The nanobody studied here covers a patch of strands and loops where hydrophobic side chains lie among polar and charged ones. The patch belongs to a threonyl and alanyl tRNA synthetase/DHHA1 domain protein from Acidobacteriota, of which the sequence below may be a single domain. Every verdict on binding is a computational prediction about the interface, with structures and outcomes alike computed, not measured.

Target sequence: MTFNSVVTDIRLESRTGLVGTWLMSLDHTEFLPGSTGILEAVTRSGTRLEIPVTSVITDDDGVTWHVVEKPLAAGTDVTGRTG

Starting nanobody: EVQLVESGGGLVQPGGSLRLSCAASGFTLSDYGMSWVRQAPGKGLEWIGTIFYGGSTKYNPSLKSLVTISRDNSKNTLYLQMNSLRAEDTATYYCAAWEVDSGTGKLFGLLYWGQGTTVTVSS

Backbone model:
């Protein structure tokens, strides 16, 4: 499944050395809790960035967070591909 | 080895001022969008402002009157001057290098970020 969205928020969950575990929220998501997939964005050079979503969780407020190692800034347009 | 090292954090009284530094190595900081961001405990990341390749700056509108971002390219160092500090400015402050979408000027993917320096504003 493929869908378009915008990153709405990012949060650093944890860090080990230079590697962070980041949470990203989207204004619309087709990812289900516990699923995996890819978020794609286009760089300024026109190269598509593929950001693996390694986990999807929902917090107590009902916000769906996409777990990634390399976050995209809030306001970035993305295309999601669920596994 | 790419590295960003923030310094200058500490305890400061309300109304005080503080200047944070971010020393970059392994890359030329003027080639990127360089930003300061902060995260208070239990909160999301808050963007403070960005200085771009040509030296132009953009700031979070709610912080614009209180902060100034500058850089010294000969020292490959980014600075954040903060004035009139308040308790809500208590946070860990990070410098970060982001890809910039040349068509919109918006930040894109995070490339590098530092370990952070902690600022505590308290009486």
């Amino acid at each position: 499944m493929t869908f378009n969205s915008v990153v709405t928020d990012i949060r650093l969950e944890s860090r080990t050395g230079l590697v962070g575990t980041w949470l990203m929220s989207l204004d619309h998501t087709e990812f289900l809790p516990g699923s995996t997939g890819i978020l794609e964005a286009v760089t300024r050079s026109g190269t598509r960035l593929e950001i693996p979503v390694t986990s999807v969780i929902t917090d107590d407020d009902g916000v769906t967070w996409h777990v990634v190692e390399k976050p995209l800034a809030a306001g970035t347009d993305v295309t999601g591909r669920t596994g | 080895e790419v590295q960003l090292v923030e310094s200058g954090g500490g305890l400061v009284q309300p109304g005080g001022s503080l200047r944070l530094s971010c020393a970059a190595s392994g890359f030329t900081l003027s080639d990127y969008g360089m930003s300061w961001v902060r995260q208070a405990p239990g909160k999301g990341l808050e963007w403070i402002g960005t200085i771009f390749y040509g030296g132009s700056t953009k700031y979070n509108p709610s912080l614009k009157s209180l902060v100034t971002i500058s850089r010294d390219n000969s020292k490959n160092t980014l600075y954040l001057q903060m004035n009139s500090l308040r308790a809500e400015d208590t946070a860990t402050y990070y410098c970060a290098a982001w890809e910039v979408d040349s068509g919109t000027g918006k930040l894109f993917g995070l490339l590098y970020w530092g370990q952070g320096t902690t600022v505590t504003v308290s009486s």

Residues are numbered sequentially along each chain, with no antibody scheme. At the start, the binder's CDR3 loop lays Phe108 against target Thr43, Leu49 and Thr76, Leu110 against target Trp22 and Pro71, and Trp98 against target Ala73. Framework residues Leu45 and Trp113 also meet the target's Trp22. Each step changes the binder and is compared with the reference, the best design so far.

What happens with p.Val100Leu/p.Ser102Leu/p.Phe108Tyr, all in CDR3? The variant ranks lower than the starting design and is set aside. Val100 and Ser102 have no lasting contact with the target, whereas Phe108 combines its packing with a main-chain hydrogen bond to target Ala73. The variant cannot be placed reliably on the target, so its contacts are unknown, and this step alone cannot apportion the loss among the changes.

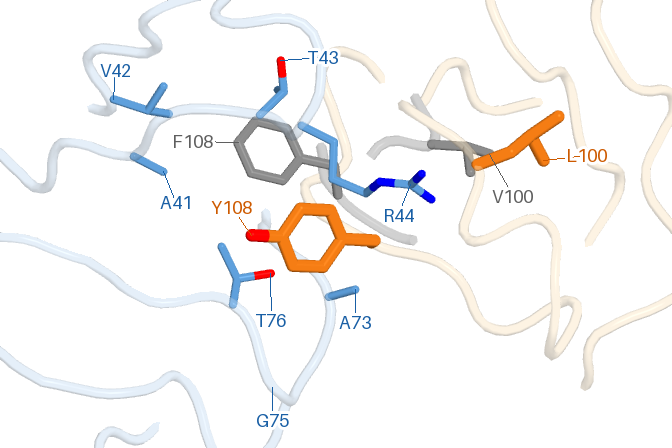
The changes p.Phe108Tyr and p.Val100Leu, with old side chains in gray, new ones in orange, and target residues including Thr43, Ala73 and Thr76 in blue. Throughout, dashed lines are the polar contacts of just the one model drawn; only those that persist from model to model count as bonds in the text.

How does p.Glu99Gln/p.Phe108Arg/p.Leu111Ile compare? It is a poorer predicted binder, so the reference stands. In the starting CDR3, Glu99 only grazes target Leu49, and Leu111 hydrogen-bonds through its backbone to target Lys70. Putting a charged arginine where the Phe108 ring packs is a plausible cost, but with simultaneous changes and no dependable model of the complex, the cause stays open.

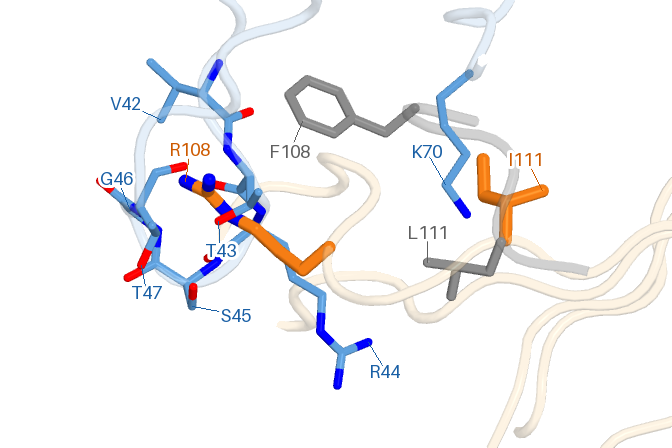
The changes p.Phe108Arg and p.Leu111Ile, overlaid on the reference pose near target Thr43, Arg44 and Lys70.

What does p.Phe108Tyr do on its own? It is expected to reduce affinity and is not kept. Tyrosine adds just a hydroxyl to the ring that rests on target Thr43, Leu49 and Thr76, yet the binder's position becomes uncertain. The site may have no room or hydrogen-bond partner for that polar tip.

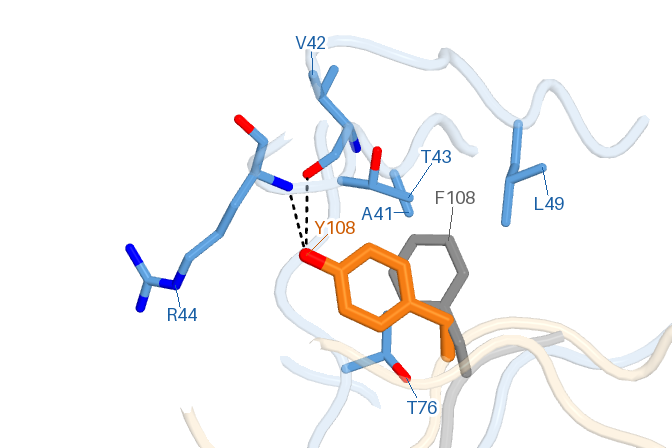
The change p.Phe108Tyr beside target Ala41, Thr43, Leu49 and Thr76.

What follows from placing an acid in CDR3 with p.Leu111Glu? This design ranks higher and becomes the reference. Where leucine offers target Lys70 a backbone hydrogen bond, glutamate forms a salt bridge with it, and the paired charges probably help. The framework also engages target Leu12, with binder Gln39 hydrogen-bonding to its backbone and binder Tyr94 leaning against it.

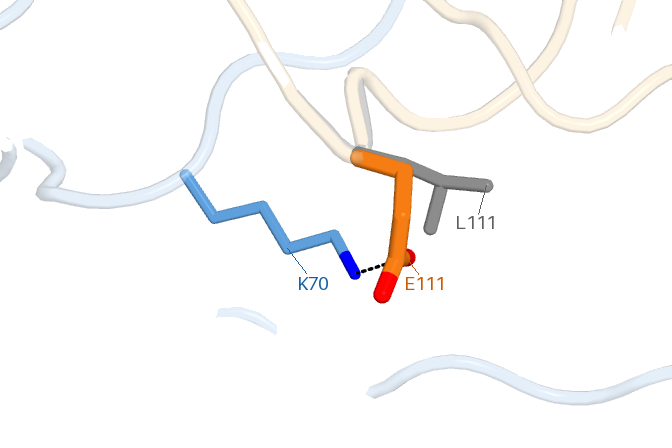
The change p.Leu111Glu next to target Lys70.

How does the design respond to p.Phe108Gln? It underperforms in silico, and phenylalanine stays. In the reference, the ring nestles among target Ala41, Thr43, Leu49 and Thr76, whose methyl groups offer a nonpolar surface. The glutamine variant yields no trustworthy arrangement to inspect, but a flexible, polar amide is presumably a poor match for that surface.

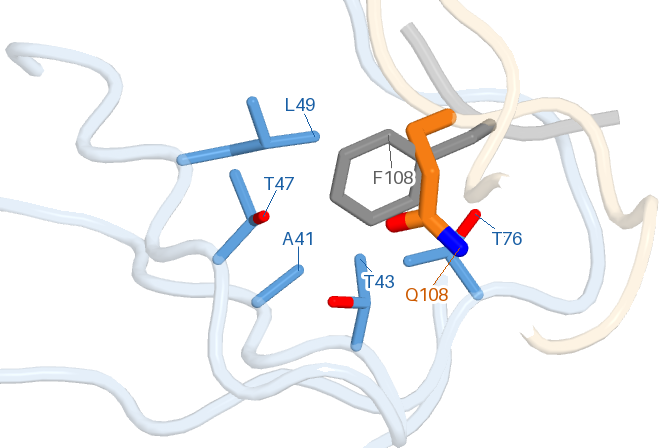
The change p.Phe108Gln among target Ala41, Thr43, Leu49 and Thr76.

What is the effect of p.Asp101Leu, earlier in CDR3? By the model, the variant is far less likely to bind, and it is dropped. Asp101 lies against target Thr43 and hydrogen-bonds to the backbone of target Arg44. A leucine side chain is similarly branched but cannot make such a bond, which may be why the prediction settles on no clear binding mode.

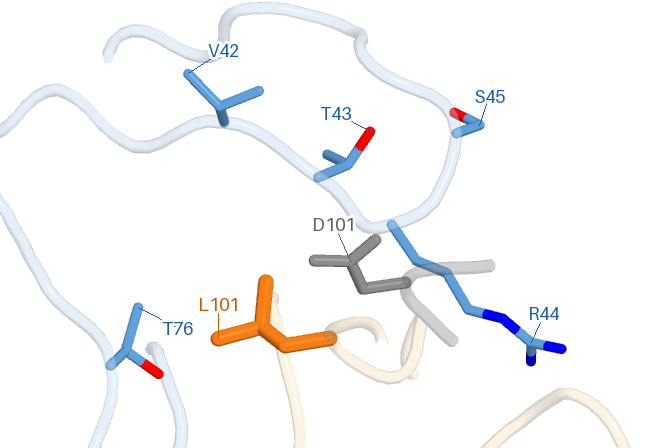
The change p.Asp101Leu near target Thr43, Arg44 and Ser45.

And if a nearby CDR3 glycine acquires a side chain, through p.Gly103Glu? The change is expected to enhance affinity and is carried forward. Glycine hardly reaches target Arg44, while glutamate rests against both Arg44 and Ser45. Elsewhere, binder Glu99 gains a salt bridge to target Lys70. Added contact and a negative charge near an arginine are likely benefits, although Glu103 forms no salt bridge in this model.

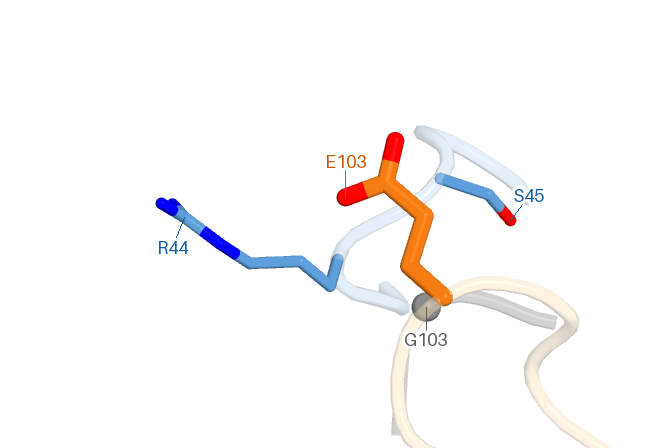
The change p.Gly103Glu with target Arg44 and Ser45.

Where does p.Leu110Thr leave the design? It ranks far lower, and the reference is unchanged. Leu110, in CDR3, covers target Trp22 and Pro71 and shares a main-chain hydrogen bond with that proline. Threonine is shorter and more polar, so it probably covers those rings poorly, though the modelled complex is too uncertain to show this.

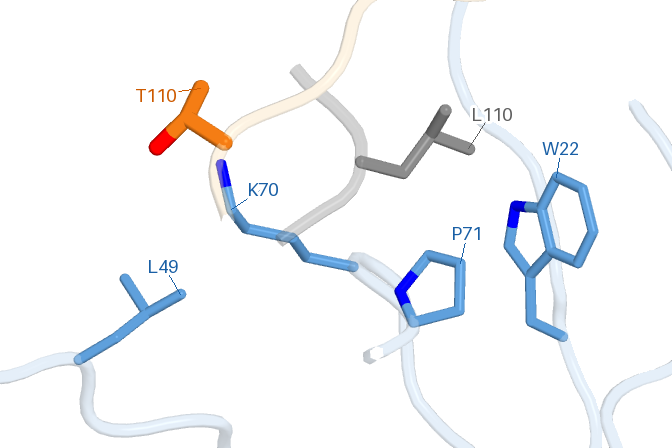
The change p.Leu110Thr, superimposed on the reference pose with target Trp22, Leu49, Lys70 and Pro71.

What comes of p.Gly109Lys, at the neighbouring CDR3 position? The result is a much poorer predicted binder, which is discarded. Glycine only skims target Leu49, Lys70, Pro71 and Leu72, and lysine makes fuller contact with Leu49, Lys70 and Leu72. However, binder Glu99 loses its salt bridge to Lys70, and binder Trp113 leaves target Leu12. A positive charge beside the target's own lysine may cost more than the packing returns.

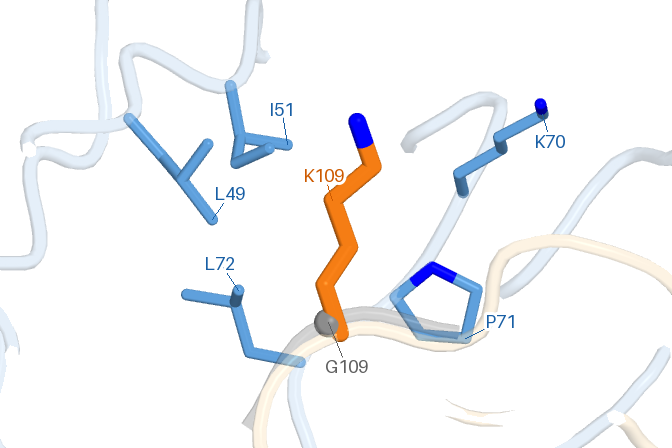
The change p.Gly109Lys beside target Leu49, Lys70 and Leu72.

How does p.Gly109His fare at the same site? It outperforms the reference in silico and replaces it. Histidine lies against target Leu49, Ile51, Lys70 and Leu72 and hydrogen-bonds to the Lys70 backbone. Around it, binder Asp101 gains a hydrogen bond to the backbone of target Ser45, Phe108 reaches target Leu72, and the Glu111 backbone bonds to target Lys70. The same Glu99 and Trp113 contacts disappear as with lysine, so those losses alone cannot explain the previous result. A compact, mostly neutral ring seems to suit this spot.

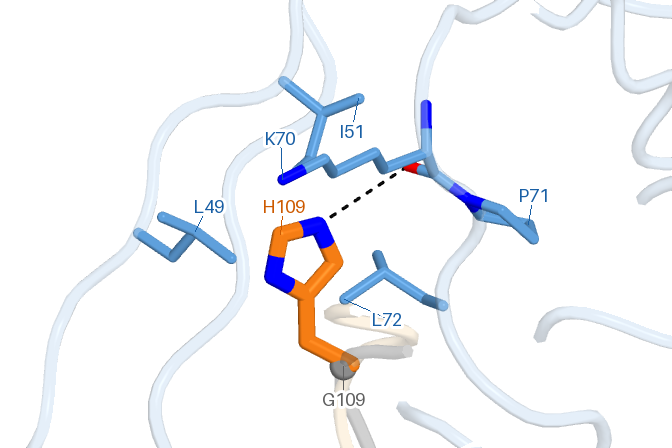
The change p.Gly109His amid target Leu49, Ile51, Lys70 and Leu72.

What about p.Leu29Ile, over in CDR1? Predicted binding is essentially unchanged, and the reference keeps its leucine. Neither side chain makes persistent contact with the target, which fits a neutral exchange between similar hydrophobic residues.

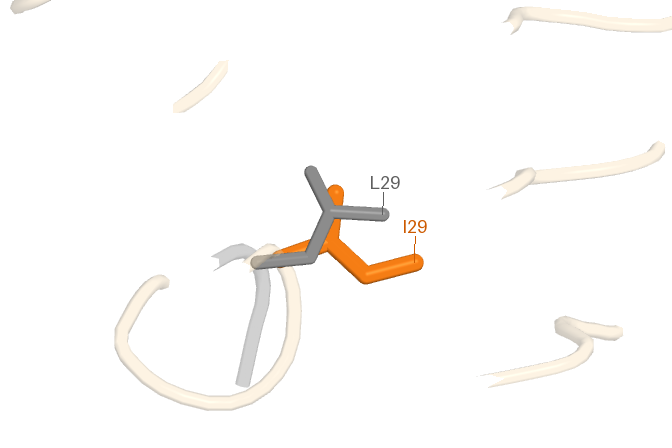
The change p.Leu29Ile, with no target residue near enough to draw.

How does a small, uncharged polar residue perform in p.Asp101Thr? It is expected to reduce affinity sharply, so aspartate remains. Asp101 now touches target Thr43 and Arg44 and hydrogen-bonds to the backbones of Arg44 and Ser45, while threonine holds no stable contact. Binder Glu103 also slips off target Ser45, His109 loses its bond to target Lys70, and Trp113 trades target Lys70 for Leu12. Together with the leucine result, this suggests that the carboxylate anchors CDR3 in a way that polarity alone cannot.

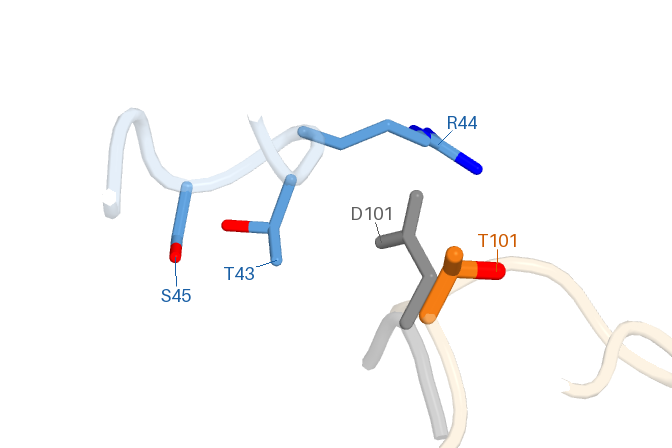
The change p.Asp101Thr alongside target Thr43, Arg44 and Ser45.

What does an aromatic side chain bring in p.Leu110Tyr? The variant underperforms by a wide margin in silico and is rejected. No credible bound geometry emerges to compare with leucine's fit against target Trp22 and Pro71. Since smaller threonine and larger tyrosine both fare badly, the site appears to favor leucine's size, its wholly nonpolar character, or both.

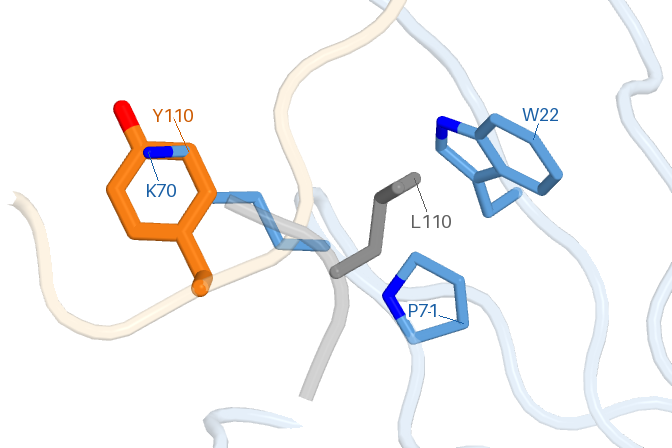
The change p.Leu110Tyr, placed on the reference pose by target Trp22, Lys70 and Pro71.

How does p.Phe108Tyr behave in the present reference? It ranks lower, as it does in the starting design, and is left out. This time the contacts can be read. Tyrosine keeps the main-chain bond to target Ala73 and the contact with Thr43, but gives up target Ala41, Leu49, Leu72 and Thr76. Binder His109 also loses its hydrogen bond to target Lys70. The hydroxyl apparently keeps the ring from seating fully.

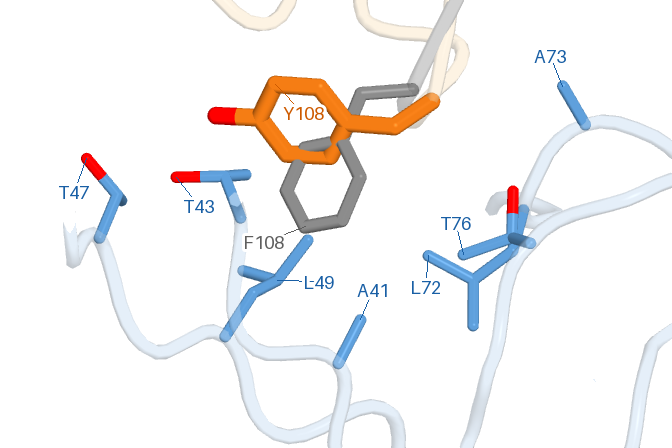
The change p.Phe108Tyr with target Ala41, Thr43, Leu49, Leu72, Ala73 and Thr76.

What if p.His109Ala replaces the imidazole side chain with a methyl group? The model makes this design less likely to bind, and histidine is retained. Alanine merely brushes target Leu49, Lys70, Pro71 and Leu72, without histidine's packing or hydrogen bond. Binder Phe108 loses target Leu72, while the Glu111 backbone bond and Trp113 packing at target Lys70 also go. Histidine thus seems to support its neighbours' contacts as well as making its own.

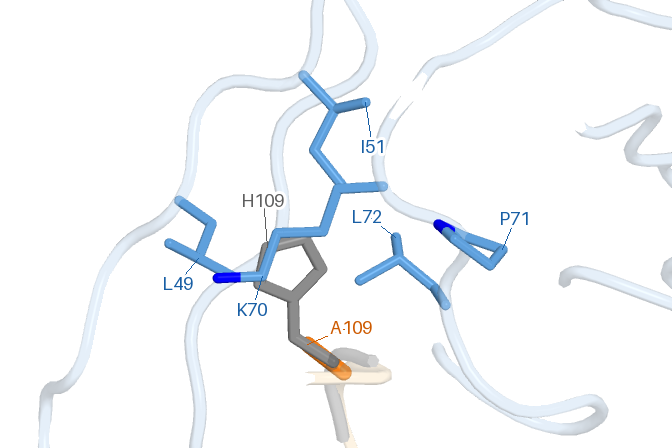
The change p.His109Ala near target Leu49, Ile51, Lys70 and Leu72.

How is the prediction affected by p.Glu111Tyr? This is a far poorer predicted binder and goes no further. Glu111 holds target Lys70 through both a salt bridge and a backbone hydrogen bond, and the tyrosine variant has no well-defined placement. The lost charge may matter, but earlier leucine at this position still allows a defined complex, so the bulky ring is also a suspect.

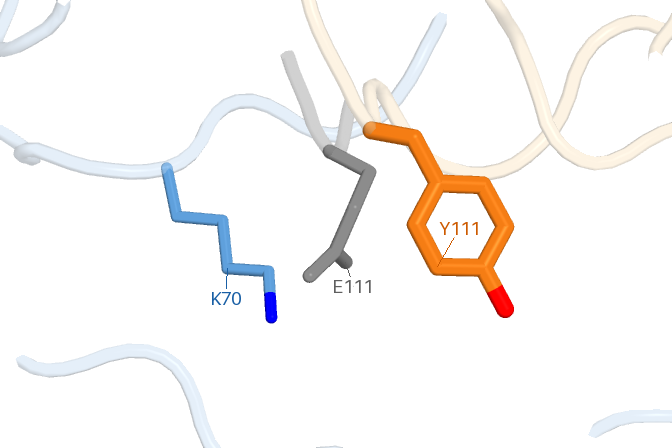
The change p.Glu111Tyr beside target Lys70.

What results from p.Gly33Ala/p.Gly105Glu/p.Glu111Leu, spanning CDR1 and CDR3? The combination is a better predicted binder and becomes the reference. Positions 33 and 105 have no sustained target contact before or after. The restored Leu111 gives up the salt bridge to target Lys70 but keeps the backbone hydrogen bond. Meanwhile, binder Glu103 gains a salt bridge to target Arg44, and the framework meets target Arg11 through Gln39 packing and a Gly42 backbone hydrogen bond. Replacing glycines might steady the loops, but no single change can be credited, and contacts at the changed sites do not explain the gain.

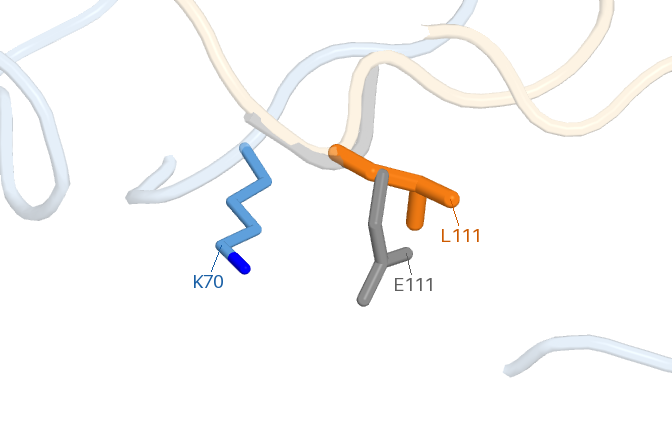
The change p.Glu111Leu next to target Lys70.

What does p.Phe108Pro do to this design? It ranks far lower and is not adopted. Phe108 contacts target Ala41, Thr43, Leu49, Leu72 and Thr76 and pairs its backbone with that of Ala73. Proline lacks both the aromatic ring and a backbone amide hydrogen, and it restricts the loop's shape. Any of these could account for the absence of a convincing complex.

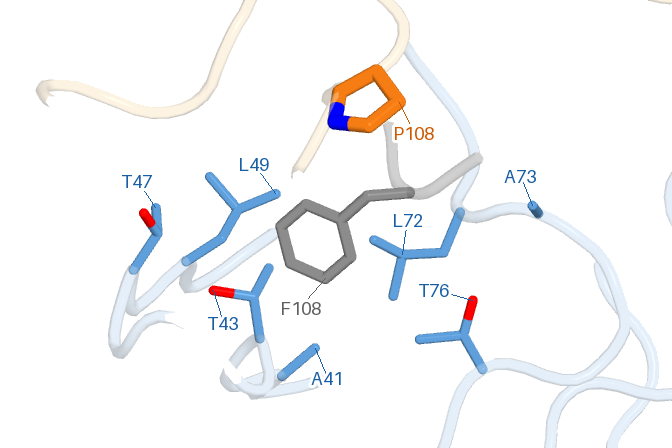
The change p.Phe108Pro, overlaid on the reference pose among target Ala41, Thr43, Leu49, Leu72, Ala73 and Thr76.

The best design overall carries p.Gly33Ala/p.Gly103Glu/p.Gly105Glu/p.Gly109His, with position 111 back at its original leucine. It ranks far higher than the start, and its interface is predicted with confidence.

Final nanobody: EVQLVESGGGLVQPGGSLRLSCAASGFTLSDYAMSWVRQAPGKGLEWIGTIFYGGSTKYNPSLKSLVTISRDNSKNTLYLQMNSLRAEDTATYYCAAWEVDSETEKLFHLLYWGQGTTVTVSS

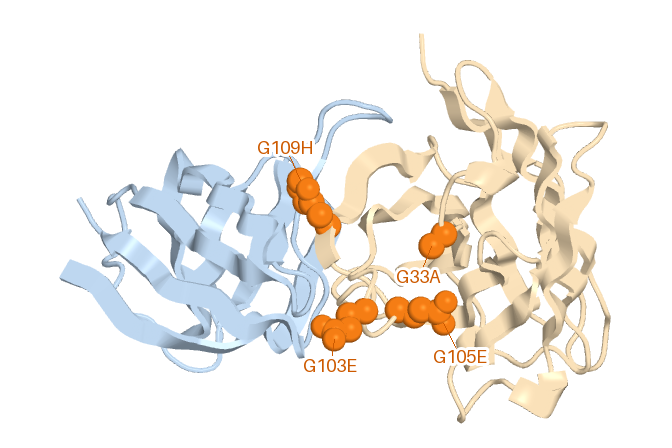
The whole final complex, with the target in pale blue, the binder in pale orange, and side chains that differ from the start as orange spheres.

Against this target, the predictions favor a CDR3 with a closely fitted hydrophobic core. Binder Phe108 sits on the surface around target Leu49, and Leu110 on target Trp22 and Pro71, each backed by a main-chain hydrogen bond. Between them, histidine at 109 is preferred to glycine or alanine, adding packing and a bond to the target's Lys70 backbone. Acidic side chains suit the target's Arg44 and Ser45 loop, with binder Asp101 bonding to its backbone and Glu103 pairing with the arginine.

Binder position 111 accommodates leucine or glutamate, depending on the other changes, and its salt bridge appears dispensable. Framework Gln39, Gly42, Leu45, Tyr94 and Trp113 extend the interface over target Ile10 to Leu12 and Trp22, although no step tests substitutes for them. The predictions disfavor tyrosine, glutamine or proline at binder position 108, lysine at 109, threonine or tyrosine at 110, tyrosine at 111, and loss of the aspartate at 101.